# Side-chain changes in an antibody Fv modelled against Rpo7

The target was DNA-directed RNA polymerase subunit Rpo7 from Thermoprotei.

Target sequence: MVYRLYRIRDVVRIPPEKFNKPLEEAAWEELRQSYEGMITKNLGIIVTVLDVKVDPQGKVIPGDGATYHKAEFTVLAFYPFIKEVVEGRINTVLAHGAFVDLGASDGFIYINQISDEKIDYDPTRPALILRESRRMLERGDAVRARVYNVAPLPGKGLRVQLTMRQPFLGKIEWIKKEIEKQKRS

Starting Fv, numbered sequentially along its heavy (H:) and light (L:) chains: VH: EVKLVESGGGLVQPGGSLKLSCATSGFDFDDYDFYWVRQNSEKRLEWVAFIKHNGDNKFYADIVKGRFTISRDNAKNTLYLQMSRLKSEDTAMYYCTRILFDGDSPYPYGPKFVDWGQGTLVTVSA VL: DIQMTQTTSSLSASLGDRVTISCRASQDIKDLLNWYQQKPDGTVKLLIFYATELKSGVPSRFSGSGSGTDYSLTISNLEQEDIATYFCQQLLSAPYTFGGGTKLEIL

Modelled complex:
Amino acid sequence: MVYRLYRIRDVVRIPPEKFNKPLEEAAWEELRQSYEGMITKNLGIIVTVLDVKVDPQGKVIPGDGATYHKAEFTVLAFYPFIKEVVEGRINTVLAHGAFVDLGASDGFIYINQISDEKIDYDPTRPALILRESRRMLERGDAVRARVYNVAPLPGKGLRVQLTMRQPFLGKIEWIKKEIEKQKRS
Amino acid sequence: EVKLVESGGGLVQPGGSLKLSCATSGFDFDDYDFYWVRQNSEKRLEWVAFIKHNGDNKFYADIVKGRFTISRDNAKNTLYLQMSRLKSEDTAMYYCTRILFDGDSPYPYGPKFVDWGQGTLVTVSA
Amino acid sequence: DIQMTQTTSSLSASLGDRVTISCRASQDIKDLLNWYQQKPDGTVKLLIFYATELKSGVPSRFSGSGSGTDYSLTISNLEQEDIATYFCQQLLSAPYTFGGGTKLEIL
Repeated sequence: MVYRLYRIRDVVRIPPEKFNKPLEEAAWEELRQSYEGMITKNLGIIVTVLDVKVDPQGKVIPGDGATYHKAEFTVLAFYPFIKEVVEGRINTVLAHGAFVDLGASDGFIYINQISDEKIDYDPTRPALILRESRRMLERGDAVRARVYNVAPLPGKGLRVQLTMRQPFLGKIEWIKKEIEKQKRS
Repeated sequence: EVKLVESGGGLVQPGGSLKLSCATSGFDFDDYDFYWVRQNSEKRLEWVAFIKHNGDNKFYADIVKGRFTISRDNAKNTLYLQMSRLKSEDTAMYYCTRILFDGDSPYPYGPKFVDWGQGTLVTVSA
Repeated sequence: DIQMTQTTSSLSASLGDRVTISCRASQDIKDLLNWYQQKPDGTVKLLIFYATELKSGVPSRFSGSGSGTDYSLTISNLEQEDIATYFCQQLLSAPYTFGGGTKLEIL
């Protein structure tokens, strides 16, 4: 699972215009505004904020009408770990590889990470065609791949590099056929 | 130092042929993909052809398909564009361009290197 | 084919100005977009790749933004050497098409 829950402690600033709301509701709104969509090196992409608990004893800073409260909350984060096996659907096929929809971010399979076979690109479908086996990768295909690199790209999400050049990785259709062949022997 | 030097342009009559060359130095030619781009008198840029580093995949713009052939000689570090059945609309400055998409870079989805030559002029005129 | 449109064919601006050049794709190009500078002598250089990434050696006054179908190149603190024509190019699928260019002149 590339989604994980984390418990975070932080200080939340509650602006005066939100003093008429329950404290935890106001804090939840402020924490969502601060954290949702944030791309972090260690946790990946923060998808949402849950289960907010706020210390009712707030502090003020001179010159600021807001109150500052200690808070403890859960975030749902998206982060594919290196060596993790993931599944997704091809959403874009390029001459040099394919994008895979992984949820909060895409992953990319470079053409040299698809197979040992020579691979042709057909720009009209579009598709990647394994020359010897005549297997194809096209938009919408379900694939299983392993993560071999993850890097944050601020403003764009995570750069997740994938490989299918290991046993039982590839297009799900291909994997099922291989398993069926092994059962017959 | 990276160098890409186009040659082989000139004046040719409609229906004629020319072979353009792009001599390269300062990098490992075998690792790079290449394309040809042309710029017409109206300053519009058109991608013409693309060849992958292994020489197996070649792609052409529709307007040159069947008339132009891109090729590479990795032993000579040279890229070629064979042009046949030339038309007046093929008149342009022709550039070669090297490209690398580096999967090991922190920027894996974009080209790490894009370098252009100085161009060679092709004029197709009666 | 993916069409790339730069609606502004020429711009005039003063030294020190901030200018923005727009580029629109006919479909989502997944940020696979390059920006090029062509000097009056014909020399072409890559400025920005992957829509927002500054190529090494390019001054930080250049920046790229946008996503999906809409992209921009911004030049802050315009300098004399920035007189050039600016082209966008999509790299999603062949043919790898270019915008029509935006010529930048300094008053």

All structures and binding effects described here were computed, and none was measured.

## Step 1: H:P106W

The first swap replaced a proline in CDR-H3 with tryptophan. The starting design, which served as the running best, had no reliable pose on the target, so H:P106 had no assignable contacts. With H:P106W, the complex was predicted to be less stable, and the swap was discarded.

The variant's pose was also uncertain. Tryptophan added aromatic surface at the expense of a backbone constraint, but no contacts were available to show whether either change mattered.

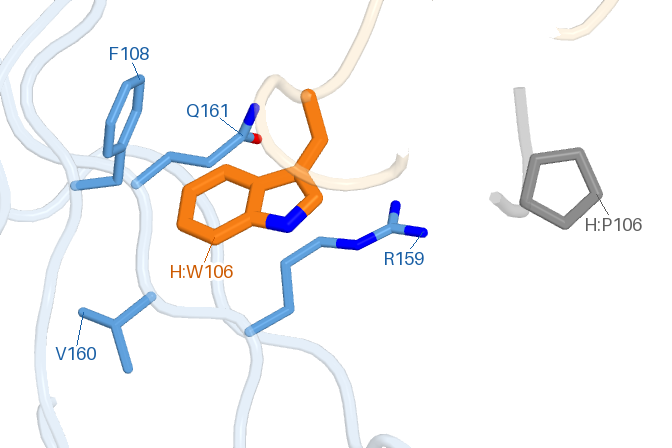
H:P106W near target F108, R159, V160 and Q161, with the old binder laid onto the new pose, the old side chain in gray, the new one in orange and target residues in blue. Throughout, dashed lines are the polar contacts of just the one model drawn; the text follows the consensus of the predictions, so the two can differ.

## Step 2: H:P108K

Another CDR-H3 proline, likewise without known partners, was changed to lysine. If H:P108K were adopted, the target was expected to be held more weakly, so the proline stayed.

No dependable pose emerged. Loosening the loop while adding a long, charged side chain may have been unfavorable, although the structure could not confirm this.

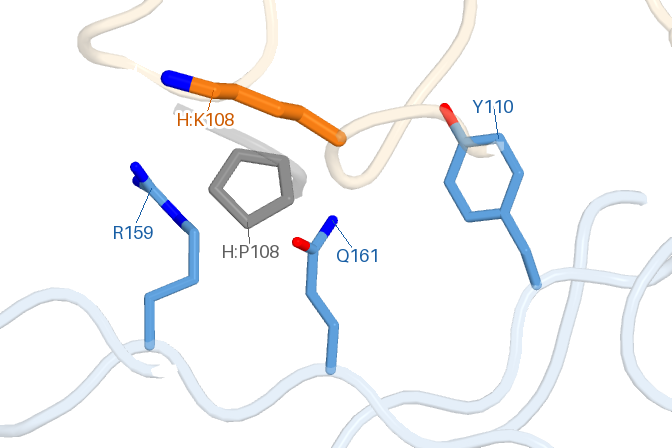
H:P108K with target Y110, R159 and Q161.

## Step 3: H: unchanged, L:T52R

This swap put arginine in place of a CDR-L2 threonine whose contacts were undefined. Relative to the running best, L:T52R was predicted to bind worse and was set aside.

A small polar residue had become a large cationic one, but the binder still could not be placed with confidence, and the loss had no structural explanation.

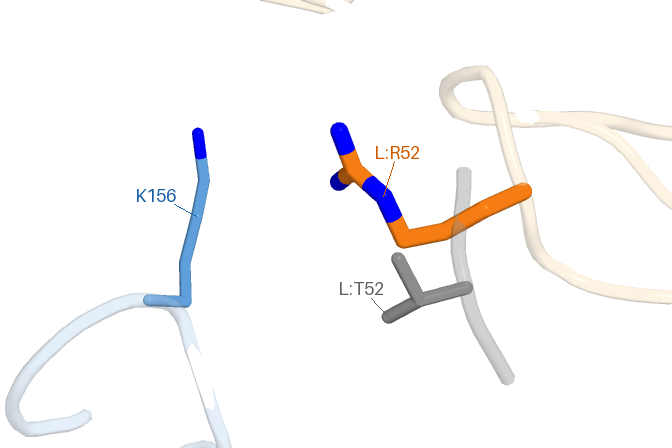
L:T52R with target K156.

## Step 4: L:Y96P

In CDR-L3, a tyrosine with no established target contact was replaced by proline. L:Y96P left the modelled hold on the target looser than that of the running best, and it was not kept.

The pose remained unresolved. This part of CDR-L3 often packs against the heavy chain, so removing the ring may have disturbed the Fv itself.

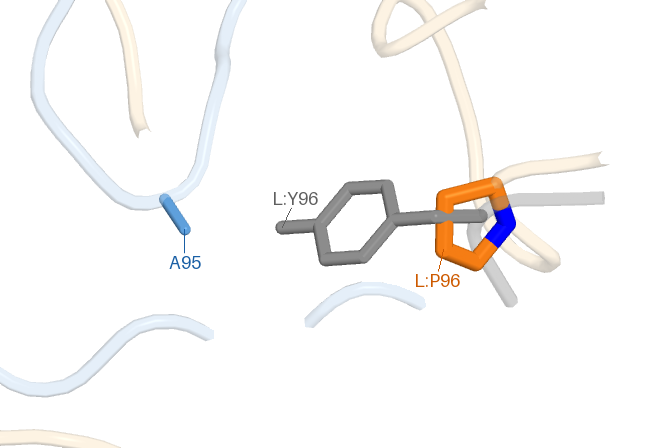
L:Y96P with target A95.

## Step 5: H:D102E

H:D102, a CDR-H3 aspartate without identifiable partners, was lengthened to glutamate. Once the binder acquired H:D102E, the computed complex was less stable, and aspartate was retained.

The variant gave no trustworthy contacts. Since the charge was conserved, side-chain length or backbone preference was the likelier cause.

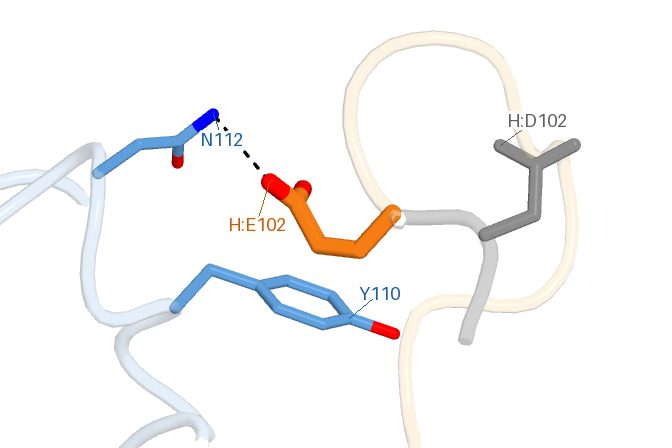
H:D102E with target Y110 and N112.

## Step 6: L:S93M

A CDR-L3 serine, also lacking defined contacts, became methionine. With L:S93M in place, the target was predicted to be held about as tightly as before, and the running best did not change.

The larger, more hydrophobic side chain did not settle the pose, and it appeared to bring neither benefit nor penalty.

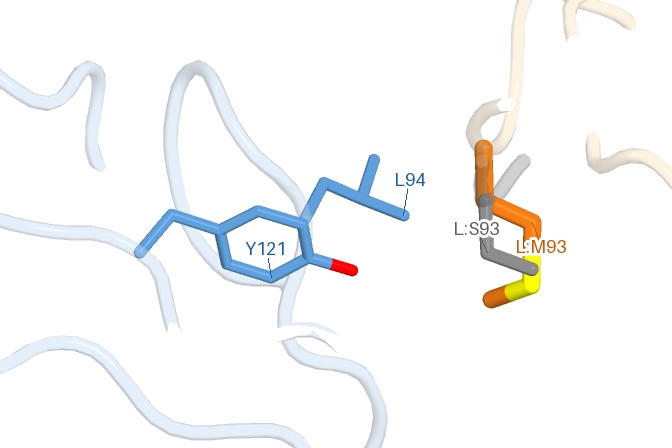
L:S93M with target L94 and Y121.

## Step 7: L:Y50K

This step exchanged a CDR-L2 tyrosine, whose partners were unknown, for lysine. L:Y50K probably bound worse than the running best, according to the prediction, and was dropped.

The placement of the binder was again uncertain. A flat packing surface had given way to a flexible positive charge, but no particular interaction could be blamed.

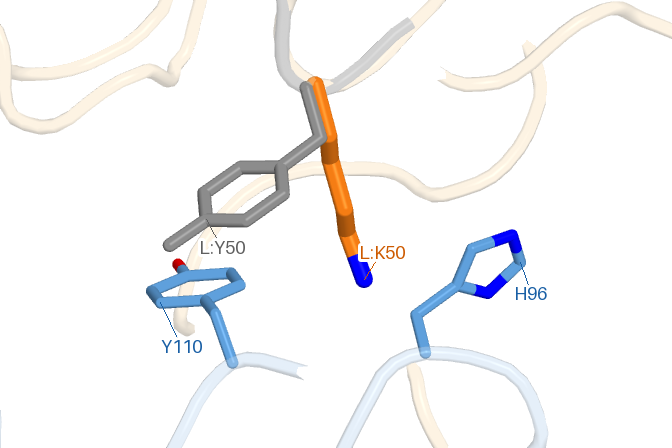
L:Y50K with target H96 and Y110, the old binder laid onto the new pose.

## Step 8: H:D102P

The CDR-H3 aspartate at H:102, still without assigned contacts, was next changed to proline. H:D102P loosened the predicted hold relative to the running best and was rejected.

No reliable pose accompanied it. Glutamate and proline had now both fared worse, which suggested that the short polar side chain of aspartate helped to shape the loop.

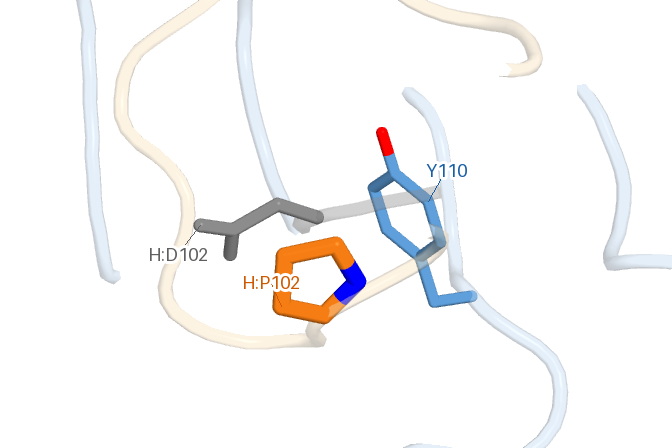
H:D102P with target Y110, the old binder laid onto the new pose.

## Step 9: L:Y96S

The CDR-L3 tyrosine at L:96, for which no target partner was known, was reduced to serine. A binder carrying L:Y96S was expected to form a less stable complex, so tyrosine remained.

Contacts again could not be assigned. Serine kept a hydroxyl and proline did not, yet both lost ground, pointing tentatively to the aromatic ring as the useful feature.

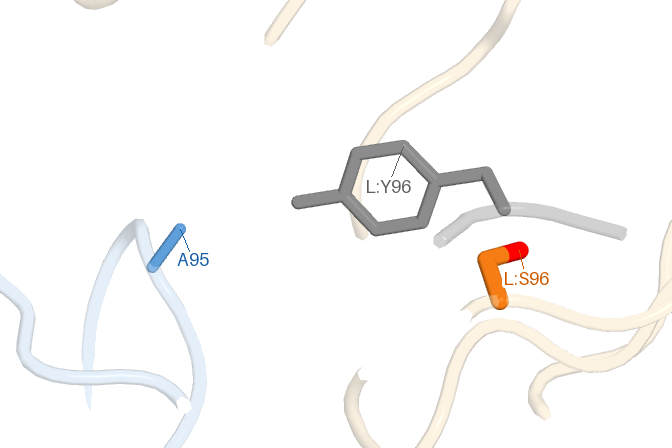
L:Y96S with target A95.

## Step 10: H:G103P

A glycine in CDR-H3, with no defined contacts, was replaced by proline. On adoption of H:G103P, the target was predicted to be held far more tightly, and this variant became the running best.

The binder now had a credible pose. H:P103 packed against target Y110, and its backbone formed a hydrogen bond with target Q161. Glycine permits many backbone conformations and proline very few, so the swap plausibly fixed the loop in a shape that suited this surface, while supplying a nonpolar ring to lie against the tyrosine. The contrast with H:D102P suggested that the exact position of the constraint mattered.

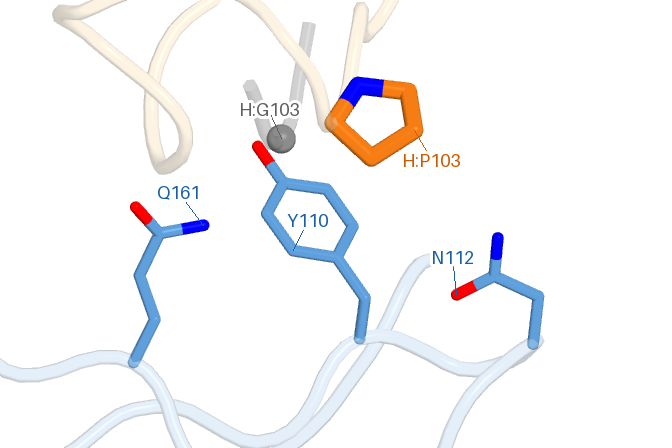
H:G103P with target Y110, N112 and Q161.

## Step 11: H:K52R

In CDR-H2, H:K52 donated a hydrogen bond to the backbone of target A95, and this swap changed it to arginine. Relative to the running best, H:K52R was predicted to bind better, and it was carried forward alongside H:G103P.

Arginine kept the bond to target A95, while a backbone hydrogen bond from H:Y109 to target Y110 was lost. The contacts alone therefore did not explain the gain. The longer reach and planar guanidinium group of arginine may have engaged the target's carbonyl with better geometry.

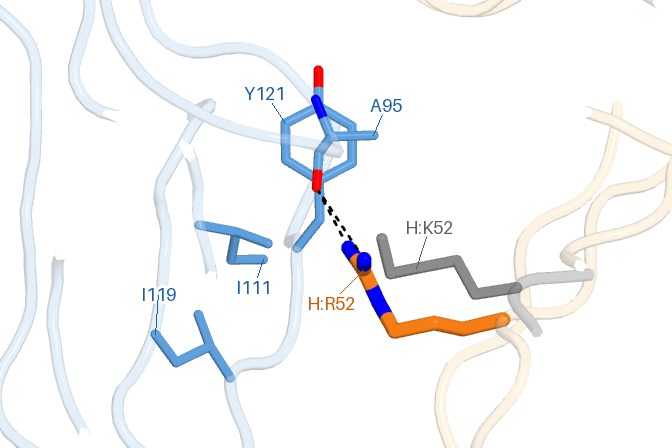
H:K52R with target A95, I111, I119 and Y121.

## Step 12: H:N57Q

H:N57 in CDR-H2 lay against target D120 and hydrogen-bonded to the backbone of target Y121. It was extended to glutamine. H:N57Q left the computed hold looser than that of the running best, and asparagine was kept.

Glutamine preserved both interactions and also packed on target Y121. New hydrogen bonds joined H:R52 to the backbone of target I119 and the backbone of H:Y107 to target R159, whereas the backbone bond from H:Y109 to target H96 disappeared. These changes did not clearly account for the decline. The longer amide may have shifted the binder at some cost to the fit of CDR-H3.

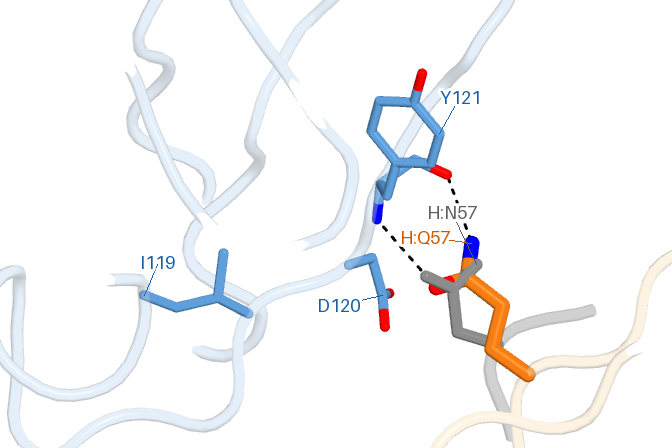
H:N57Q with target I119, D120 and Y121.

## Step 13: H:P108S

In the running best, the CDR-H3 proline at H:108 rested against target Q161. It was replaced by serine. With H:P108S acquired, the complex was predicted to be more stable, and the variant became the running best.

The packing on target Q161 gave way to a hydrogen bond between the H:S108 backbone and target Y110. The backbone of H:S105 also bonded to target Q161, and H:Y109 packed against target Y110, although the L:Y50 backbone lost its bond to target K156. Removing the proline probably let this part of the loop settle against the target. Lysine had not helped here, perhaps because of its size and charge, but it had been tested before H:G103P, so the comparison was indirect.

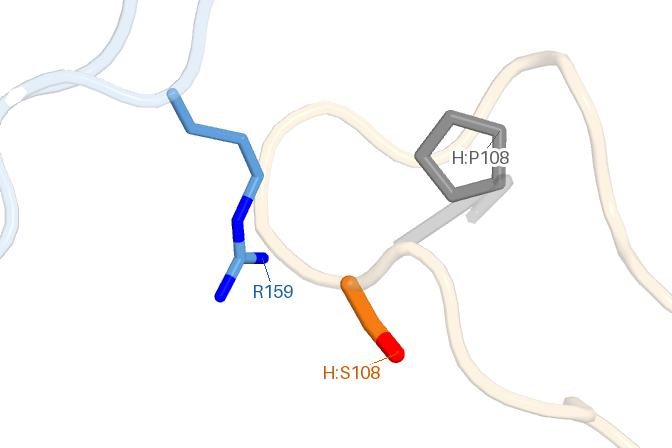
H:P108S with target R159, the old binder laid onto the new pose.

## Step 14: H:R52N

The CDR-H2 arginine at H:52, which hydrogen-bonded to the backbone of target A95, was shortened to asparagine. Were H:R52N adopted, the target was expected to be held more weakly, so arginine stayed.

Asparagine made no persistent target contact, and the backbone bond from H:D102 to target Y110 was also lost. Lysine and arginine had both reached target A95, which suggested that this position needed a long hydrogen-bond donor, possibly aided by positive charge.

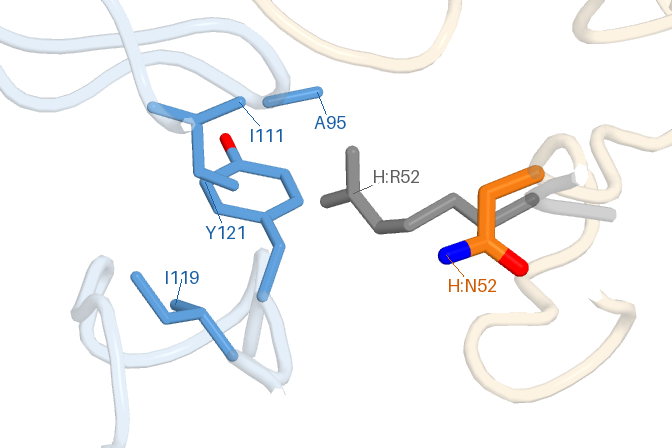
H:R52N with target A95, I111, I119 and Y121.

## The resulting design and the target's preferences

The best design overall was H:K52R+H:G103P+H:P108S. It had a confidently modelled interface and was predicted to bind far better than the start.

Final Fv: VH: EVKLVESGGGLVQPGGSLKLSCATSGFDFDDYDFYWVRQNSEKRLEWVAFIRHNGDNKFYADIVKGRFTISRDNAKNTLYLQMSRLKSEDTAMYYCTRILFDPDSPYSYGPKFVDWGQGTLVTVSA VL: DIQMTQTTSSLSASLGDRVTISCRASQDIKDLLNWYQQKPDGTVKLLIFYATELKSGVPSRFSGSGSGTDYSLTISNLEQEDIATYFCQQLLSAPYTFGGGTKLEIL

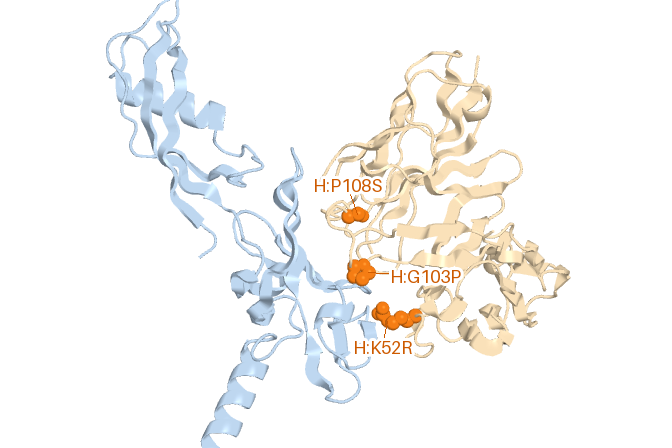
The whole final complex, with the target in pale blue, the binder in pale orange and the side chains that differ from the start as orange spheres.

The predictions favored a CDR-H3 that was rigid at H:103 and had a small, non-proline residue at H:108. H:P103 packed on target Y110 and N112, and its backbone bonded to target Y148 and Q161. The backbones of H:D102 and H:S108 engaged target Y110, and that of H:S105 engaged target Q161. Aromatic residues completed this surface: H:Y109 lay against target F99, F108, Y110 and R159 and hydrogen-bonded to target H96 and V160, while H:F101 met target H96 and H:Y107 met target A151.

In CDR-H2, the predictions favored a long basic donor at H:52, preferably arginine, and the short amide of asparagine at H:57. Nearby, H:D56 formed a salt bridge with target R131, and H:F59 packed on target Y121 and P123. In the light chain, L:L32 and L:L92 together covered target T92, L94 and F99, L:K30 paired with target D106, L:Y50 lay against target R159, and L:T52 bonded to target K156. Many of these supporting positions were never varied, so their roles rested on the model alone.

The predictions argued against shortening H:52 to asparagine or lengthening H:57 to glutamine. Less certainly, because these swaps were tested without a reliable pose, they also disfavored replacing H:D102, removing the rings of L:Y50 or L:Y96, and placing large side chains at H:106, H:108 or L:52. Overall, they favored a well-shaped loop and side chains of the appropriate reach over added bulk.